Scientist: The surface this nanobody covers is a mostly helical patch on a metal-sensitive transcriptional regulator from Paenibacillus, where leucines and tryptophans lie among charged side chains.

The target is: MEQAPIVARLRIIEGQIRGIVKLVEQDHNCSQILHQISAVRAASEQVGFIILENHLRKCLLNKTWQEHGDEQIHQLVSMWKNFSKM

The starting nanobody is: EVQLVESGGGLVQAGESLRLSCAASGSDFRYALWGWYRQPPGKQREGVAAIFSPRVIVYAESVKGRFAISKANAKNTVYLQMNSLRPEDTAVYYCKVIDDTHTYWGQGTQVTVSS

Predicted complex (target, then binder):
């Protein structure tokens, strides 16, 4: 797994969440807070897509793909199915 | 019964394009992993492209920028647009569909690229 770009994105999200905590503590209006929450949700979804793409690359194309499916590939499909239904 | 039907192969000259299709029946594969594989003459089968969704797509390095995989969930069909074809792209191309429990292969379609 290529971790550096994922960690960098997660650290940005971490900072966004700390900012939301301050907005709530300072009793900012609901609209401003929900806007920031929506941004965190969108950023987290993109991290999820990157993680899935990285796993797909490792499991399927960069390792000689065999005729038989293995448990790792079926588990990846199950994770994709669950993630995409959220 | 699950069936995969591949089409679109043929003989073309280098630099031309082909579009492969693989239509599935017998199950809904909306959330499945769809892929294209190829077996060049005298060589082992190799992965070409795979797709979960428009946001989660991978390609073999040798075809990046020339091939495009896509799917139409409503038609239960995956496509491979192959542009700027080269003689080394000559192979039998196979569709593969993987759900959370089973793996299915198509019968293969021949693509021949002449110089």
């Amino acid at each position: 797994m290529e971790q550096a770009p994922i960690v960098a994105r997660l650290r940005i999200i971490e900072g966004q969440i700390r900012g939301i905590v301050k907005l709530v503590e300072q009793d900012h209006n609901c609209s401003q807070i929900l806007h920031q929450i929506s941004a965190v949700r969108a950023a987290s979804e993109q991290v999820g897509f990157i993680i899935l793409e990285n796993h797909l690359r490792k499991c399927l194309l960069n390792k000689t793909w065999q005729e038989h499916g293995d448990e790792q590939i079926h588990q990846l499909v199950s994770m994709w199915k669950n993630f995409s239904k959220m | 019964e699950v069936q995969l039907v591949e089409s679109g192969g043929g003989l073309v000259q280098a630099g031309e394009s082909l579009r492969l299709s693989c239509a599935a029946s017998g199950s809904d594969f909306r959330y499945a992993l769809w892929g294209w594989y190829r077996q060049p003459p005298g060589k082992q089968r190799e992965g070409v492209a795979a797709i979960f969704s428009p946001r989660v797509i991978v390609y073999a390095e040798s075809v990046k920028g020339r091939f495009a995989i896509s799917k139409a969930n409503a038609k239960n069909t995956v496509y491979l647009q192959m542009n700027s074809l080269r003689p080394e792209d000559t192979a039998v191309y196979y569709c593969k569909v993987i759900d959370d429990t089973h793996t299915y292969w198509g019968q293969g379609t021949q693509v021949t690229v002449s110089s």

Numbering runs sequentially along each chain, with no antibody scheme. How do the two meet?

Colleague: All structures and binding effects here are computed predictions, with no experimental measurement behind them. In the binder's CDR2, F52 rests against target L56, L76, V77 and W80. CDR1 Y31 lies on target K81, S84 and K85, framework Y37 meets target W65, and CDR3 D100 forms a salt bridge with target K81. Each step is compared with the best design so far, the working design.

Scientist: Does F52Y/V56R/D100P compromise binding?

Colleague: Yes, it is predicted to, so the starting design stays. The replacements alter F52's hydrophobic contacts and CDR2 V56's seat on target L52 and E53, and remove the charge that pairs with target K81. The variant cannot be placed reliably, so its contacts offer no explanation.

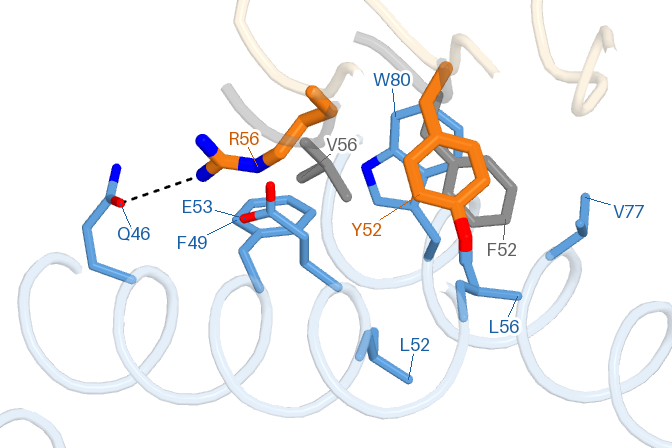
F52Y and V56R near target E53, L56 and W80, with old side chains gray, new ones orange and target residues blue. Dashes in these pictures mark polar contacts in a single prediction; the text goes by what most predictions agree on, which may be fewer bonds.

Scientist: Does L33N/S53T bind less or more avidly?

Colleague: About equally, by prediction, and it is not kept. The pose shifts, taking CDR1 position 33 from target L56 to I73, while CDR2 position 53 stays on target W80. New polar contacts, including a salt bridge from binder R55 to target E53, may offset the packing that binder V56 and V58 lose.

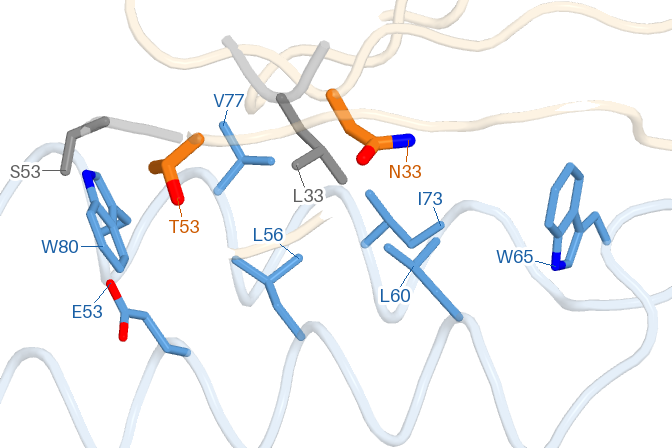
L33N and S53T with target L56, I73 and W80.

Scientist: How would you classify R30D/D99T?

Colleague: As affinity-enhancing in the predictions, and it becomes the working design. Local contacts do not explain it: CDR1 position 30 has no steady partner before or after, and CDR3 position 99 keeps its backbone hydrogen bond to target H74. The pose does move. Binder L33 trades target L56 for I73, binder A50 settles on target W65, and binder Y37 hydrogen-bonds to that tryptophan's backbone.

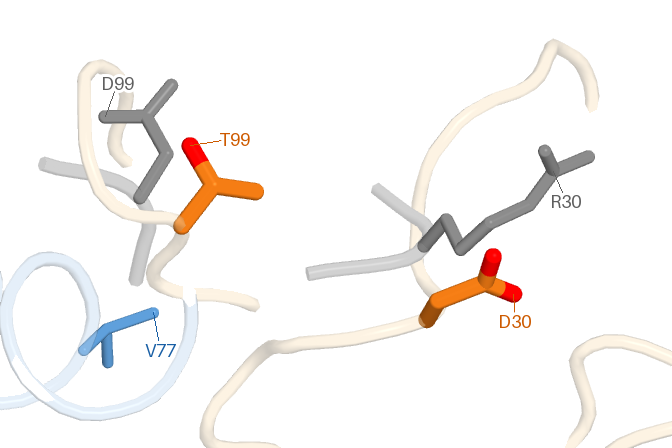
D99T and R30D, shown with target V77.

Scientist: Does D28G/S53R weaken binding?

Colleague: No, its predicted binding roughly matches the working design, which stays. CDR1 position 28 makes no steady contact either way. Binder S53 only grazes target E53, whereas arginine forms a salt bridge with it and leans on target W80. An exposed charge pair may gain little over contact with water.

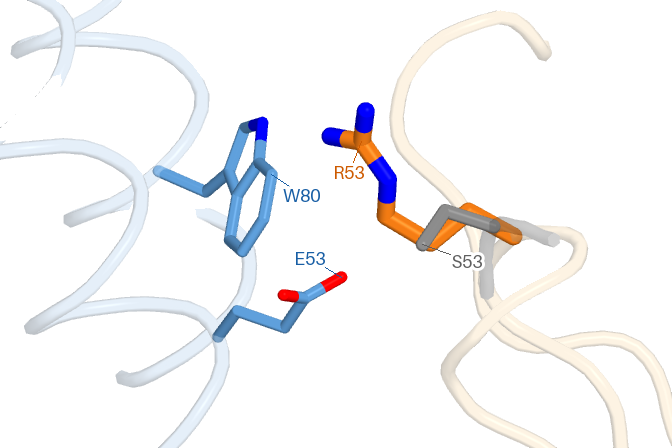
S53R beside target E53 and W80.

Scientist: Is Y31N/L33S/R55G a less or more avid binder?

Colleague: Far less avid, as computed, and it is dropped. In the working design, Y31 covers target W80, K81 and S84, L33 touches target L60 and I73, and R55 pairs with target E53. Shrinking all three plausibly removes too much contact surface, but there is no dependable pose to confirm that.

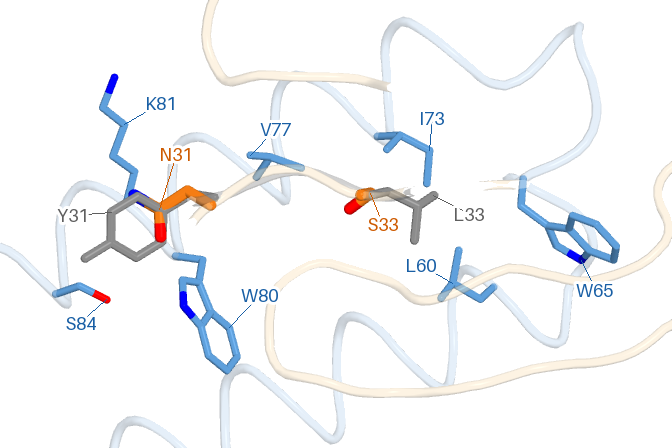
Y31N and L33S laid onto the earlier design's pose, near target L60, I73, W80 and K81.

Scientist: Where does Y31L/R55K/V56Y fall for affinity?

Colleague: It is predicted to be neutral and is not adopted. Binder L31 still covers target W80 and K81, exchanging S84 for V77. Binder K55 retains the salt bridge to target E53 but loses the backbone hydrogen bond to target R57. Binder Y56 keeps valine's packing and adds a hydrogen bond to target E53. Each seems to do much of its predecessor's job.

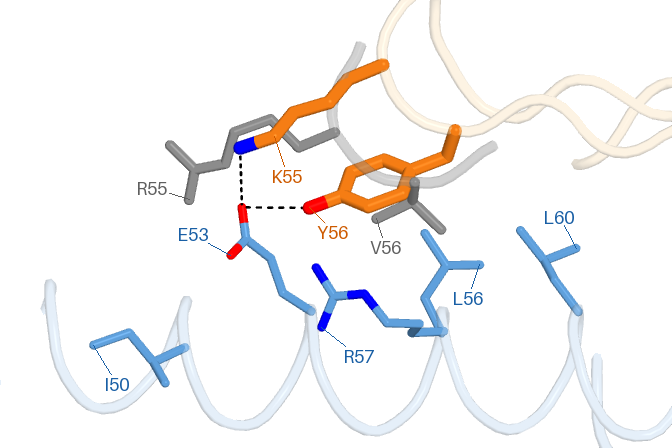
V56Y and R55K with target E53, L56 and R57.

Scientist: Does V58I/K96P compromise binding?

Colleague: No, it is modelled as about level, so nothing changes. In a shifted pose, CDR2 I58 gains target L56 and R57 but leaves W65. In CDR3, proline gives up K96's salt bridge to target D70 and only brushes target W65. Added packing may balance the lost polar contacts.

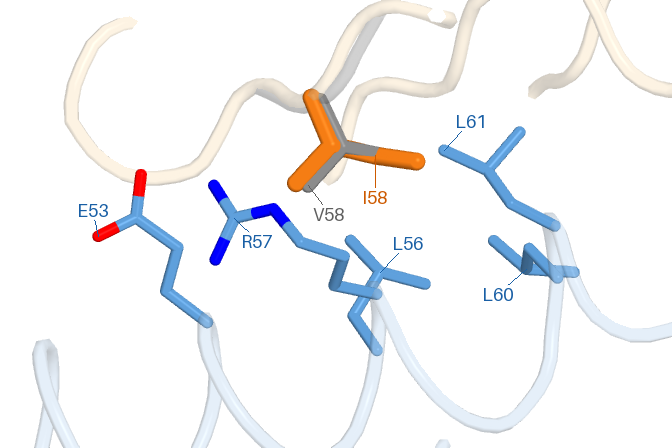
V58I near target L56, R57, L60 and L61, with the old binder laid onto the new pose.

Scientist: Would V56I/V58D/T103S bind less or more avidly?

Colleague: More avidly, by prediction, and all three replacements carry forward. Binder I56 keeps target E53 and L56 and extends to L60 and W80. Binder D58 still lies against target L60 and W65, but adds a hydrogen bond to that tryptophan and a salt bridge to K63 in a target loop. CDR3 S103 preserves threonine's hydrogen bonds to target D70 and H74. The CDR2 contacts are a plausible source of the gain, though no replacement is isolated.

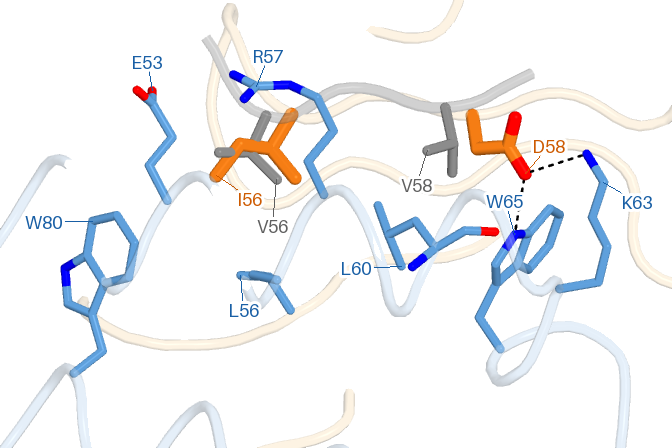
V56I and V58D with target L56, L60, K63, W65 and W80.

Scientist: Is Y31T/R55K/I56P enhancing, reducing or neutral?

Colleague: It reduces predicted affinity and is set aside. Binder T31 touches target V77, W80 and K81 but lacks tyrosine's hydrogen bond to target S84, and binder K55 still pairs with target E53. Proline loses all the steady contacts of binder I56, which may be the main cost.

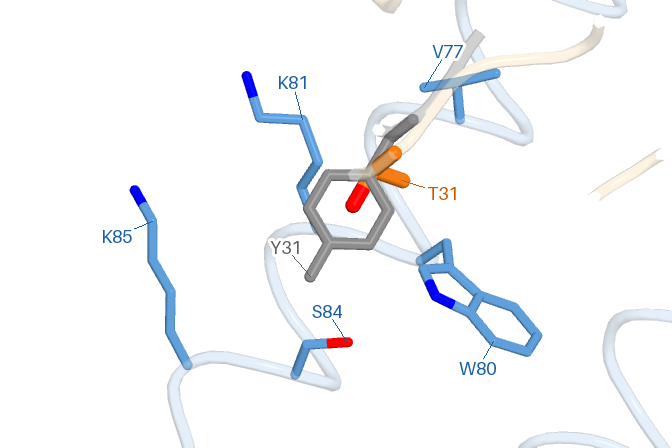
Y31T with target V77, W80, K81 and S84.

Scientist: Does F52Q/R55Y impair binding?

Colleague: Yes, in the predictions, so it is not kept. Binder Q52 still reaches target L56 and W80, but a polar amide probably suits those hydrophobic neighbors less than a phenyl ring does. Binder Y55 merely skims target E53 and R57, without arginine's salt bridge or backbone hydrogen bond.

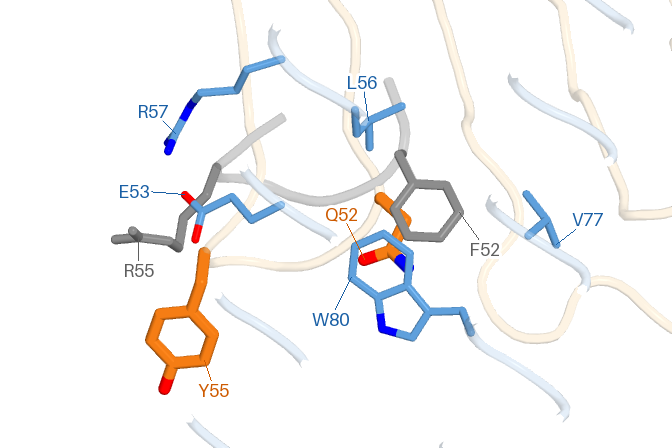
F52Q and R55Y with target E53, L56, R57 and W80.

Scientist: Does I98P/T99N/S103T hold the target less or more tightly?

Colleague: Less tightly, as modelled, and the working design stays. In CDR3, position 98 moves from target I73 and H74 to D70 and I73, while positions 99 and 103 keep their hydrogen bonds. Such small changes do not clearly explain the result, although proline might restrict the loop unfavorably.

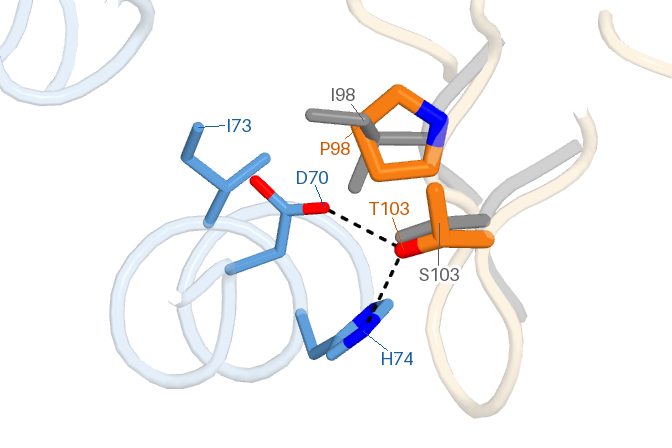
I98P and S103T with target D70, I73 and H74.

Scientist: How does R55S/I98V classify?

Colleague: As neutral for computed affinity, and it is not taken up. Binder S55 swaps the salt bridge with target E53 for a hydrogen bond and keeps the backbone bond to target R57, without placing a positive charge beside it. Binder V98 touches target D70 and I73, as proline does, so that change of partners seems tolerable in itself.

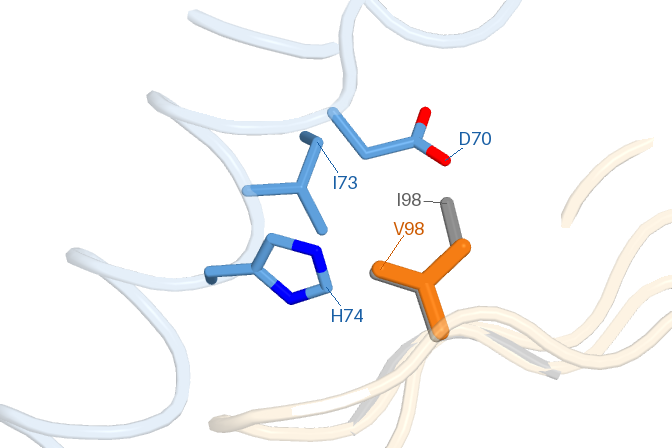
I98V beside target D70, I73 and H74.

Scientist: Does A50G/K96E compromise binding?

Colleague: Yes, it is expected to, and it is discarded. Glycine loses CDR2 A50's contact with target W65, and binder E96 turns a salt bridge with target D70 into a meeting of negative charges. The pose shifts, and binder D58 parts from target K63. Since the earlier K96P variant holds level without the D70 bridge, repulsion or the wider rearrangement may matter more than that bridge.

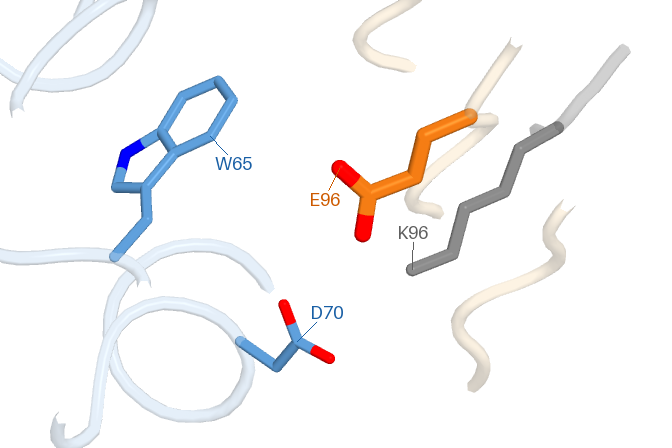
K96E with target W65 and D70.

Scientist: Is F52S/D58L less or more avid?

Colleague: Less avid, by prediction, so it goes no further. Binder S52 makes no steady contact where phenylalanine meets target L56 and W80. In a shifted pose, binder L58 lies on target L56, R57 and L60, but cannot reproduce aspartate's polar bonds to target K63 and W65. Either loss could contribute.

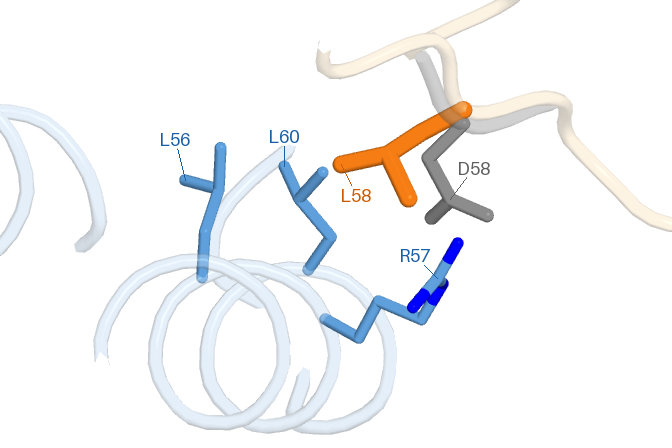
D58L near target L56, R57 and L60, with the old binder laid onto the new pose.

Scientist: Which class does S53T/R55T belong in?

Colleague: Affinity-enhancing, as computed, and it becomes the working design. Binder T53 rests on target W80, where serine has no steady contact. Binder T55 keeps the backbone hydrogen bond to target R57, shedding both the like charge beside it and the salt bridge to target E53. Binder F52 also gains target C59 and L60. Better packing and less repulsion may outweigh the lost contacts, but neither threonine can be credited alone.

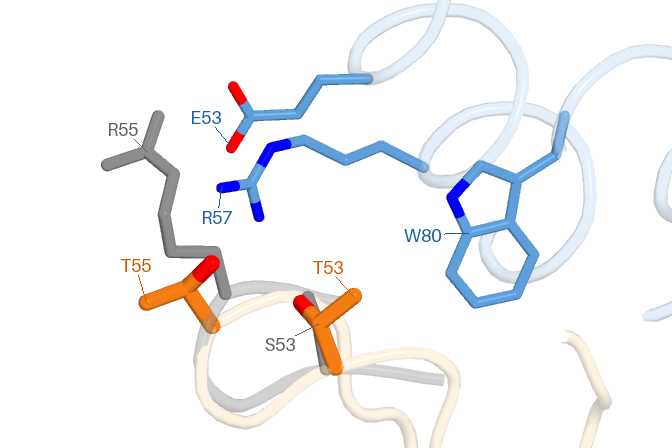
R55T and S53T with target E53, R57 and W80.

Scientist: Does I56W/D58E/S103V weaken binding?

Colleague: Yes, the predicted loss is large, and it is rejected. Despite its size, binder W56 loses isoleucine's contacts with target R57 and L60. Binder E58 keeps the charge but loses the bonds to target K63 and W65, suggesting that length matters there. Binder V103 has no hydroxyl, and the hydrogen bonds to target D70 and H74 disappear.

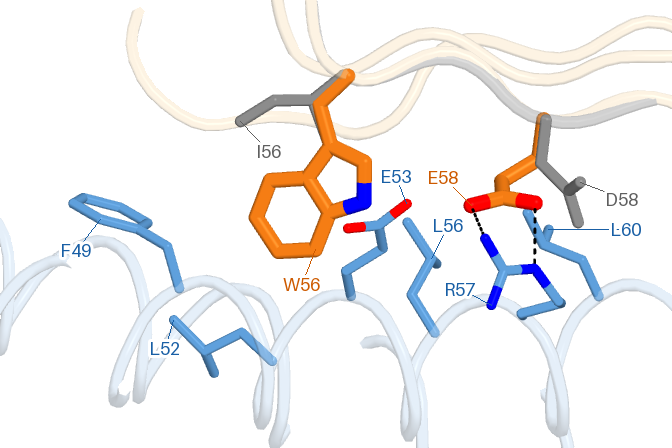
I56W and D58E near target E53, L56, R57 and L60, with the old binder laid onto the new pose.

Scientist: Does Y31N/D100E/S103R bind less or more avidly?

Colleague: Far less avidly, by prediction, so the working design stays. Binder N31 retains target K81 but loses W80 and S84. Binder E100 keeps the salt bridge to target K81 and adds hydrogen bonds, but leaves target V77. Binder R103 exchanges serine's hydrogen bonds for a salt bridge to target D70, and binder F52 loses target C59 and L60. The new polar contacts apparently cannot repay those losses.

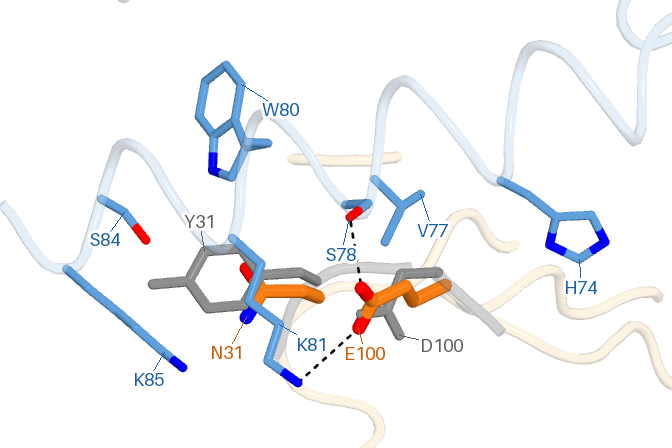
D100E and Y31N with target H74, S78, W80, K81 and S84.

Scientist: Which design is best overall?

Colleague: The one carrying R30D/S53T/R55T/V56I/V58D/D99T/T103S. It is predicted to bind far better than the start, with moderate confidence in the modelled interface.

Its sequence is: EVQLVESGGGLVQAGESLRLSCAASGSDFDYALWGWYRQPPGKQREGVAAIFTPTIIDYAESVKGRFAISKANAKNTVYLQMNSLRPEDTAVYYCKVITDTHSYWGQGTQVTVSS

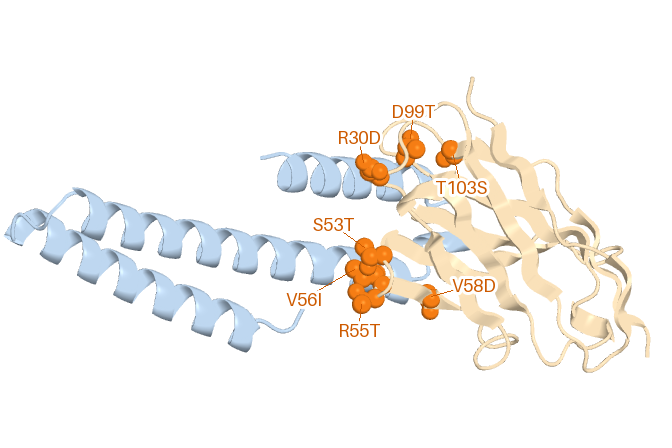
The whole final complex, with the target pale blue, the binder pale orange and side chains that differ from the start as orange spheres.

Scientist: What does this target want from a binder?

Colleague: The replacements come in groups, so individual preferences are inferences. The predictions favor hydrophobic cover over target L56, L60 and W80, supplied by binder F52, I56 and a sizeable residue at 31, tyrosine or perhaps leucine. Beside them, they favor compact threonines at binder 53 and 55, while binder Y37 and A50 hold target W65.

Around that center, they favor polar groups of suitable reach: binder D58 for target K63 and W65, a small hydroxyl at binder 103 for target D70 and H74, and binder D100 for target K81. They disfavor variants with a more polar residue at binder 52, a small polar one at 31, proline at 56 or 98, tryptophan at 56, leucine or glutamate in place of D58, or a negative charge at 96 facing target D70.